Designing a minibinder against a Roadblock/LAMTOR2 domain

The binder covers a helical face of a bacterial Roadblock/LAMTOR2 domain-containing protein, along with neighbouring strands and loops. The surface mixes hydrophobic side chains with serines and other polar groups.

Target sequence: MYQILSELNKTSGITGSMLVGQDGIVIAADLHSGIQDDTVGALASSIISSVQKSLEMLKQTPLRQVTVEASQGKFFLTDVEVGVLVVTTEPSVNMGLVRLEIKNAAAKLKNR

Starting binder, 84 residues: SDLERMIEAVRRFIEEFPRDPERAIRRFAREAMRVIREGEDPSEAAARMHLLQAEAATAVFFGRLDKAREVLREMEELLERAES

This is the structural model for those sequences.
Amino acid sequence: MYQILSELNKTSGITGSMLVGQDGIVIAADLHSGIQDDTVGALASSIISSVQKSLEMLKQTPLRQVTVEASQGKFFLTDVEVGVLVVTTEPSVNMGLVRLEIKNAAAKLKNR
Amino acid sequence: SDLERMIEAVRRFIEEFPRDPERAIRRFAREAMRVIREGEDPSEAAARMHLLQAEAATAVFFGRLDKAREVLREMEELLERAES
Repeated sequence: MYQILSELNKTSGITGSMLVGQDGIVIAADLHSGIQDDTVGALASSIISSVQKSLEMLKQTPLRQVTVEASQGKFFLTDVEVGVLVVTTEPSVNMGLVRLEIKNAAAKLKNR
Repeated sequence: SDLERMIEAVRRFIEEFPRDPERAIRRFAREAMRVIREGEDPSEAAARMHLLQAEAATAVFFGRLDKAREVLREMEELLERAES
């Protein structure tokens, strides 16, 4: 798992990645955030859970991926069944490239 | 109310994050998950509030307190409409 995250981080504009279990516990991380991995994991888990709750209440299709954008960076949160794949990026990233690399990493993680 | 809890969670997050980001995150995440688990309000307003909470939290994490305050204002307006 760590090797998958490490390879993902080699993508231009990706600043870190982590895999958070469905219970909010960090399975693996390769972050450089300056904030403890379990703290970032708790936030990421709460964000995707809030979005999932909203979609459930609105009777919408289950969440597969959330991208949250800010001026100083982006979260890409992807449901990979074993948990949530969290990717942090610079604000000016090639979205297509990042999404492709996340899709590839997610496929490798789902072979469990 | 669930609406008021989510608004207060975001307001507190915005206020605390500059002083102690790790503590602020843990407190926010704990309260957000508690409202998700224990929430009683089935309304569309509550559903939209969950989305706004996530948007605000992301803005805070990336240091955009100005954007987070804009989202908080939207949350407060949503509460007012729900109560009218």

All structures and outcomes here come from computational prediction, and none is measured. Each candidate is compared with its parent, the best design so far. Substituted positions always belong to the binder, and the residues they contact belong to the target.

1. The substitutions are L to Q at position 51 and E to D at position 55, both in helix 3. L51 packs against the target's V51 and S54, while E55 has no steady contact. There is reason to expect that the pair makes binding neither stronger nor weaker, so the parent stays. Q51 only grazes those residues, D55 makes no steady contact, and the binder's Q53 loses its hydrogen bond to S50. The leucine's packing seems dispensable.

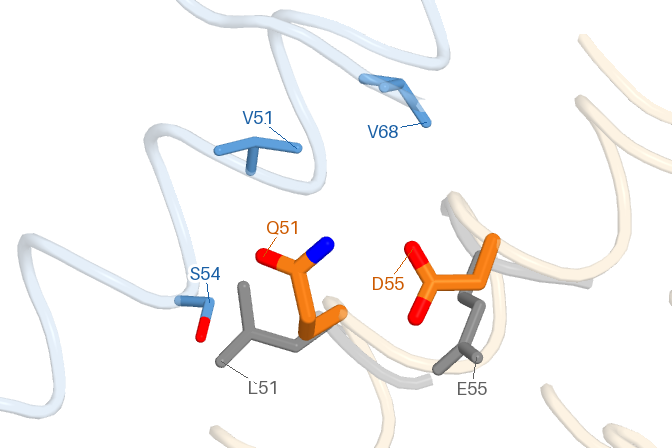
L to Q at position 51 and E to D at position 55, with old side chains in gray, new ones in orange and the target's V51, S54 and V68 in blue. Here and below, any dashes link polar atoms that lie close in one sampled model; the description keeps to bonds found in a majority of the models.

2. This candidate has E to Q at position 22 and R to Y at position 64. E22 lies against the target's I35, Q36 and T39, hydrogen bonding to T39 and the Q36 backbone. R64 hydrogen bonds to S71. Predicted binding remains comparable, and the parent stays. Q22 keeps the backbone bond but lets go of T39, and Y64 only rests against S71. Neither lost bond appears essential.

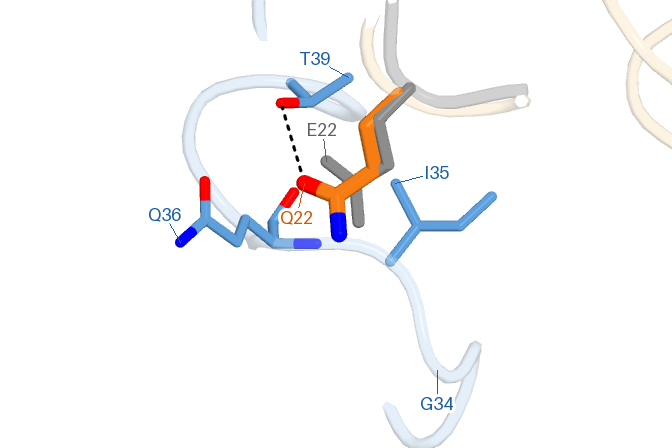
E to Q at position 22, with the target's G34, I35, Q36 and T39.

3. Here helix 2 takes E to R at position 22 and A to I at position 29. E22 holds the target's Q36 and T39, and A29 packs against A42. As for the outcome, this candidate is predicted to bind far more loosely and is dropped. The model cannot place it reliably. Charge reversal or crowding by isoleucine could each be responsible.

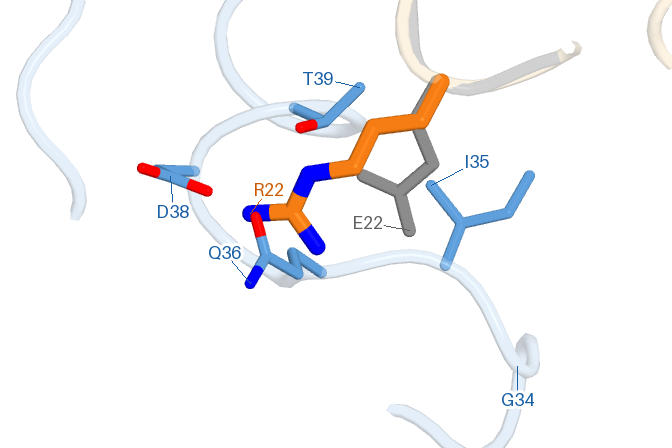
E to R at position 22, laid onto the parent's pose, with the target's I35, Q36, D38 and T39.

4. Next come D to K at position 41 and A to R at position 57. The loop residue D41 brushes the target's M57, and A57 sits against I47. There is reason to expect much weaker binding, so the parent stays. No dependable bound arrangement emerges. A long, charged arginine probably fits poorly where a methyl group meets isoleucine, though the lysine may contribute.

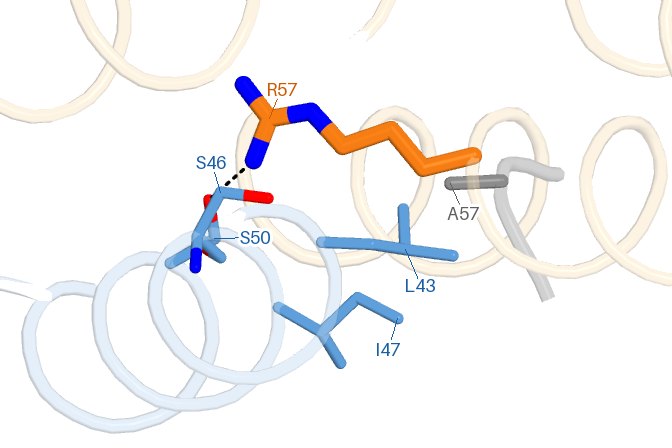
A to R at position 57, with the target's L43, S46, I47 and S50.

5. This candidate combines Q to M at position 53, A to E at position 59 and R to N at position 64. Q53 hydrogen bonds to the target's S50, A59 has no steady contact, and R64 bonds to S71. Predicted binding improves, making this the new parent. E59 packs on A70 and hydrogen bonds to both the side chain and backbone of S71, which N64 also bonds to. M53 hardly reaches S50, but the binder's H50 now bonds there. Better anchoring of the S71 loop is a plausible reason, although no substitution is tested alone.

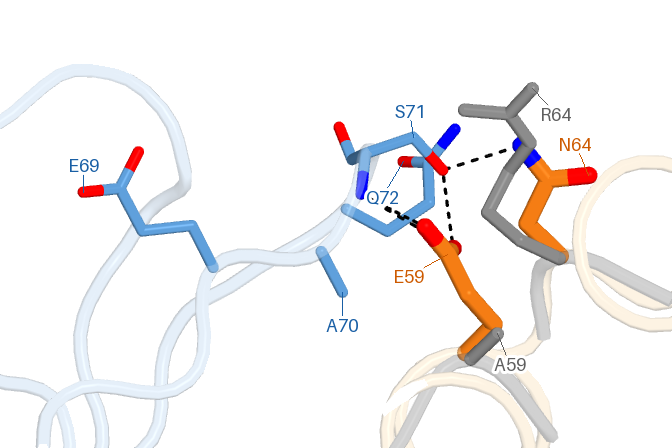
R to N at position 64 and A to E at position 59, with the target's E69, A70, S71 and Q72.

6. The substitutions are E to R at position 22 and P to S at position 42. E22 bonds to the target's T39 and Q36 backbone, while P42 skims M57. This candidate is predicted to bind more loosely and is set aside. R22 bonds to Q36 but no longer to T39, and S42 still only skims M57. Since Q22 also gives up T39 with little apparent cost, the positive charge or length of arginine is a likelier culprit. The serine cannot be excluded.

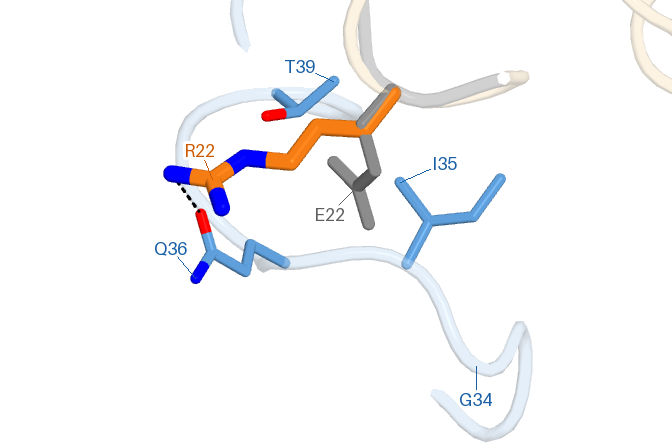
E to R at position 22, with the target's G34, I35, Q36 and T39.

7. Helix 3 takes A to K at position 47 and F to L at position 62. A47 packs on the target's M57 and L58, with a backbone hydrogen bond to S54. F62 spreads across Q72, G73, K74, F75 and T88. There is reason to expect much weaker binding, and the parent stays. K47 keeps the alanine's contacts, but L62 reaches only G73, and the binder's E59 loses its bond to the S71 backbone. Losing the broad aromatic ring is the likelier cause.

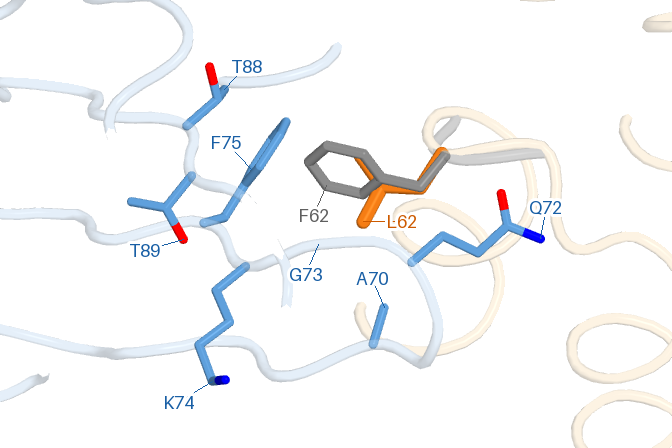
F to L at position 62, with the target's Q72, G73, K74, F75 and T88.

8. This candidate has P to D at position 42 and E to D at position 55. The old residues lightly touch the target's M57 and V68, respectively. Binding is predicted to improve, and both are carried forward. The aspartates remain just as peripheral, but the binder's A46 and H50 now pack on M57, and A47 on S54. Helix 3 may seat better, though the M57 contacts also appear in candidate 6, so contacts do not fully explain the gain.

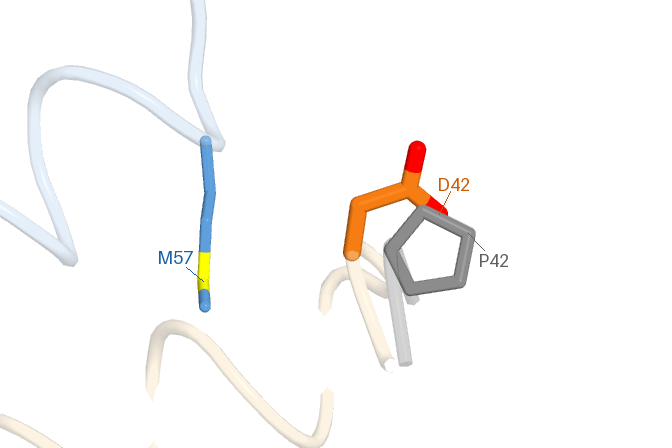
P to D at position 42, beside the target's M57.

9. Now come D to F at position 42 and L to Q at position 51. D42 grazes the target's M57, and L51 packs on V51 and S54. The prediction is tighter binding, and this becomes the parent. F42 packs on M57, Q51 only brushes S54, and the binder's H50 and A57 settle against S54 and I47, respectively. An aromatic ring suits methionine, and Q51 brings no evident gain in candidate 1, so F42 is the more probable contributor.

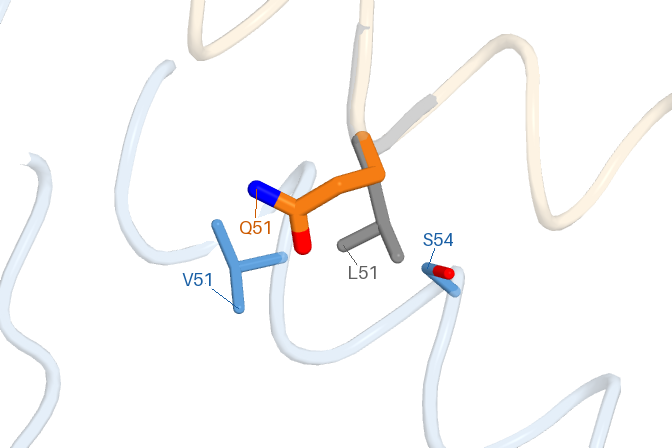
L to Q at position 51, with the target's V51 and S54.

10. The substitutions are R to H at position 26 and F to Q at position 61. R26 hardly touches the target's T39, whereas F61 lies among I35, V40, L43 and F75. There is reason to expect far weaker binding, so the parent stays. H26 gains a hydrogen bond to T39, but Q61 keeps only L43. A polar amide is probably a poor replacement for a ring in this hydrophobic cluster.

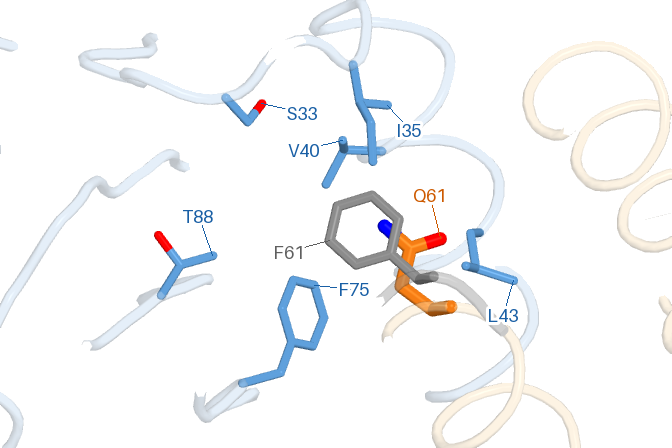
F to Q at position 61, with the target's I35, V40, L43 and F75.

11. This candidate has E to V at position 59 and F to Y at position 62. E59 bonds to the target's S71, and F62 covers Q72 through F75, plus T88. Predicted binding deteriorates sharply, and neither is kept. The model finds no trustworthy placement. Valine cannot make the glutamate's hydrogen bonds, and tyrosine's hydroxyl may lack room, but the effects cannot be separated.

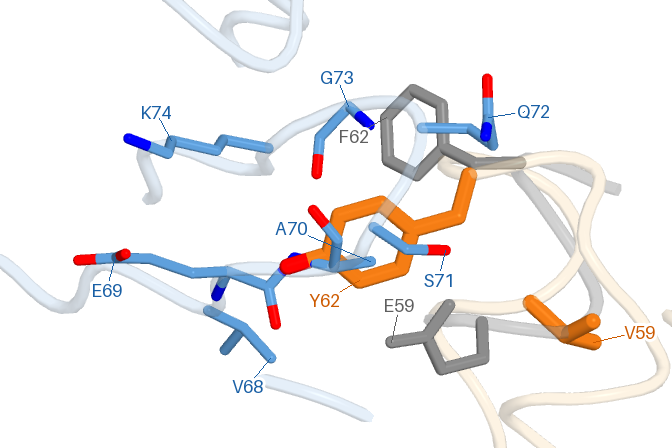
F to Y at position 62 and E to V at position 59, laid onto the parent's pose, with the target's V68 through K74.

12. Here the substitutions are H to E at position 50 and T to W at position 58. H50 bonds to the target's S50 and packs on K53, S54 and M57. T58 fits against V68, A70 and F75. This candidate is expected to bind far more loosely and is dropped. Its bound position is uncertain. Tryptophan may overfill the threonine's space, and losing the histidine could add to the cost.

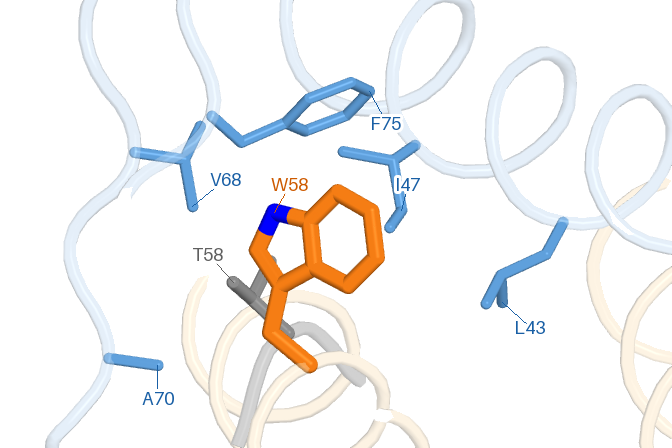
T to W at position 58, with the target's I47, V68, A70 and F75.

13. This candidate combines R to E at position 26, F to Y at position 42 and E to R at position 59. R26 grazes the target's T39, F42 packs on M57, and E59 bonds to S71. There is reason to expect much weaker binding, so the parent stays. E26 bonds to T39, and Y42 keeps M57 while bonding to K53. R59, however, loses S71 and only brushes E69 and A70. That lost anchor probably outweighs the new bonds.

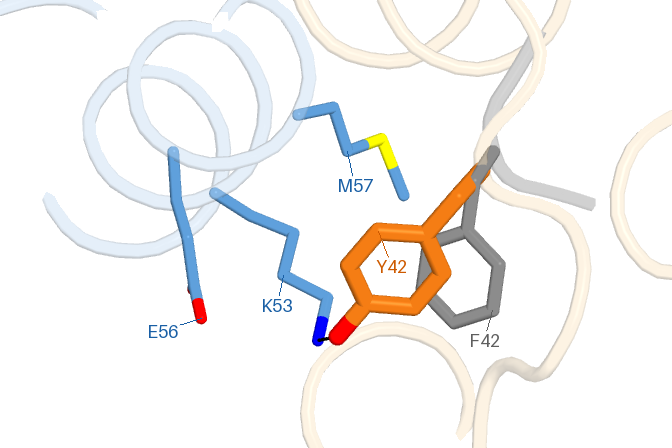
F to Y at position 42, with the target's K53, E56 and M57.

14. Next are F to H at position 28 and T to V at position 58. F28 packs on the target's L43, and T58 on V68, A70 and F75. Predicted binding deteriorates greatly, and the parent stays. H28 scarcely reaches L43, V58 keeps V68 but trades A70 and F75 for I47, and the binder's H50 loses its bonds to S50. Either poorer coverage of L43 or shifted packing in helix 3 could be responsible.

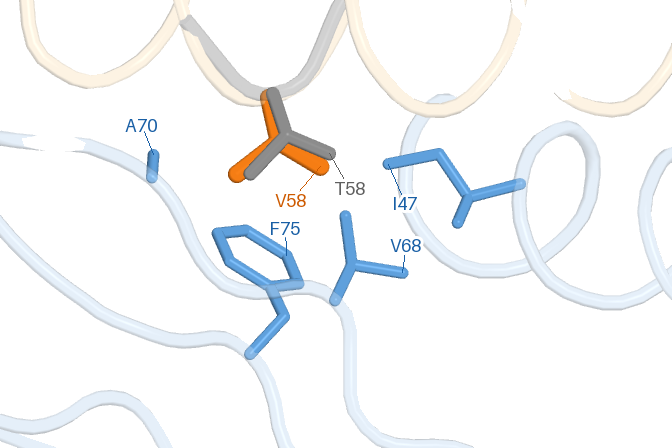
T to V at position 58, with the target's I47, V68, A70 and F75.

15. The substitutions are A to G at position 29, A to M at position 54 and D to T at position 55. A29 packs on the target's A42, A54 lightly touches I47, S50, V51 and V68, and D55 grazes V68. The prediction is far looser binding, so none is kept. G29 loses A42, M54 packs on I47 and S50, and T55 has no steady contact. The binder's F13 and A57 lose L43 and I47, respectively. Methionine may wedge the surfaces apart, and glycine may loosen helix 2.

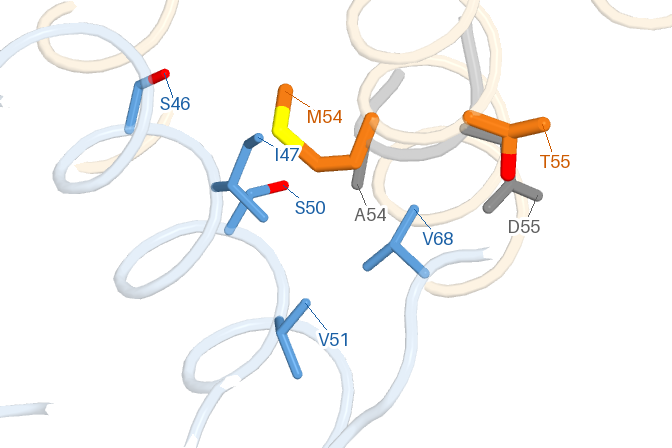
A to M at position 54 and D to T at position 55, with the target's I47, S50, V51 and V68.

16. This candidate has T to F at position 58 and E to Q at position 59. T58 packs on the target's V68, A70 and F75, and E59 bonds to S71. There is reason to expect much weaker binding, and the parent stays. F58 reaches I47, V68, F75 and L77 but leaves A70, while Q59 has no steady contact. The extra hydrophobic packing apparently cannot make up for losing the A70 and S71 region.

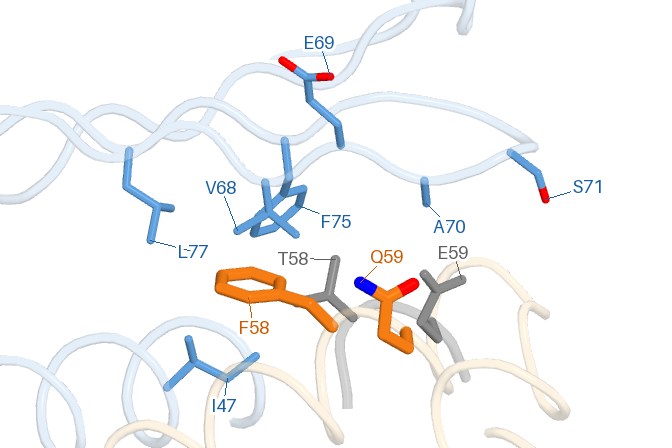
T to F at position 58 and E to Q at position 59, with the target's I47, V68, A70, S71, F75 and L77.

The best design is candidate 9, which has a confidently modelled interface and is predicted to bind far better than the start. It carries F42, Q51, M53, D55, E59 and N64.

Final sequence: SDLERMIEAVRRFIEEFPRDPERAIRRFAREAMRVIREGEDFSEAAARMHQLMADAATEVFFGNLDKAREVLREMEELLERAES

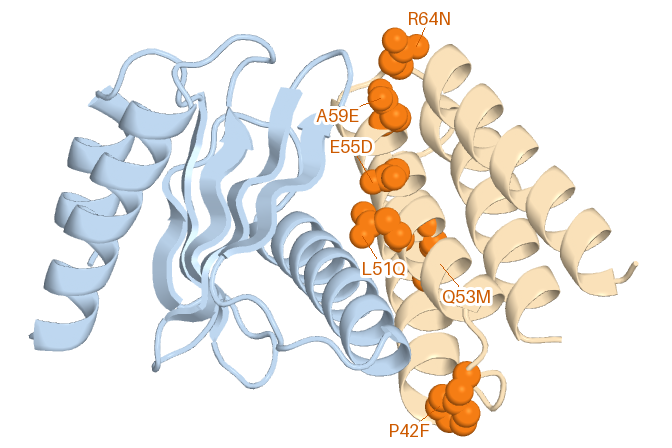
The final complex, with the target in pale blue, the binder in pale orange and side chains that differ from the start as orange spheres.

For this target, the predictions favor hydrophobic coverage with polar anchors at the edges. The binder's F61 fills the cluster of I35, V40, L43 and F75, F62 lies across Q72 through F75, and F13, I25 and F28 cover L43. At the other end, F42 meets the target's M57. The favored polar contacts are the binder's E59 and N64 to S71, H50 to S50, and E22 to Q36 and T39, where glutamine also seems tolerated. Position 51 does not appear to need a hydrophobic side chain.

The predictions also favor alanine at binder positions 29, 47, 54 and 57, and threonine at 58. They argue against bulk at those close-fitting sites, arginine at 22, and replacing E59 or the phenylalanines at 28, 61 and 62. Since every candidate changes several residues together, each of these preferences remains an inference.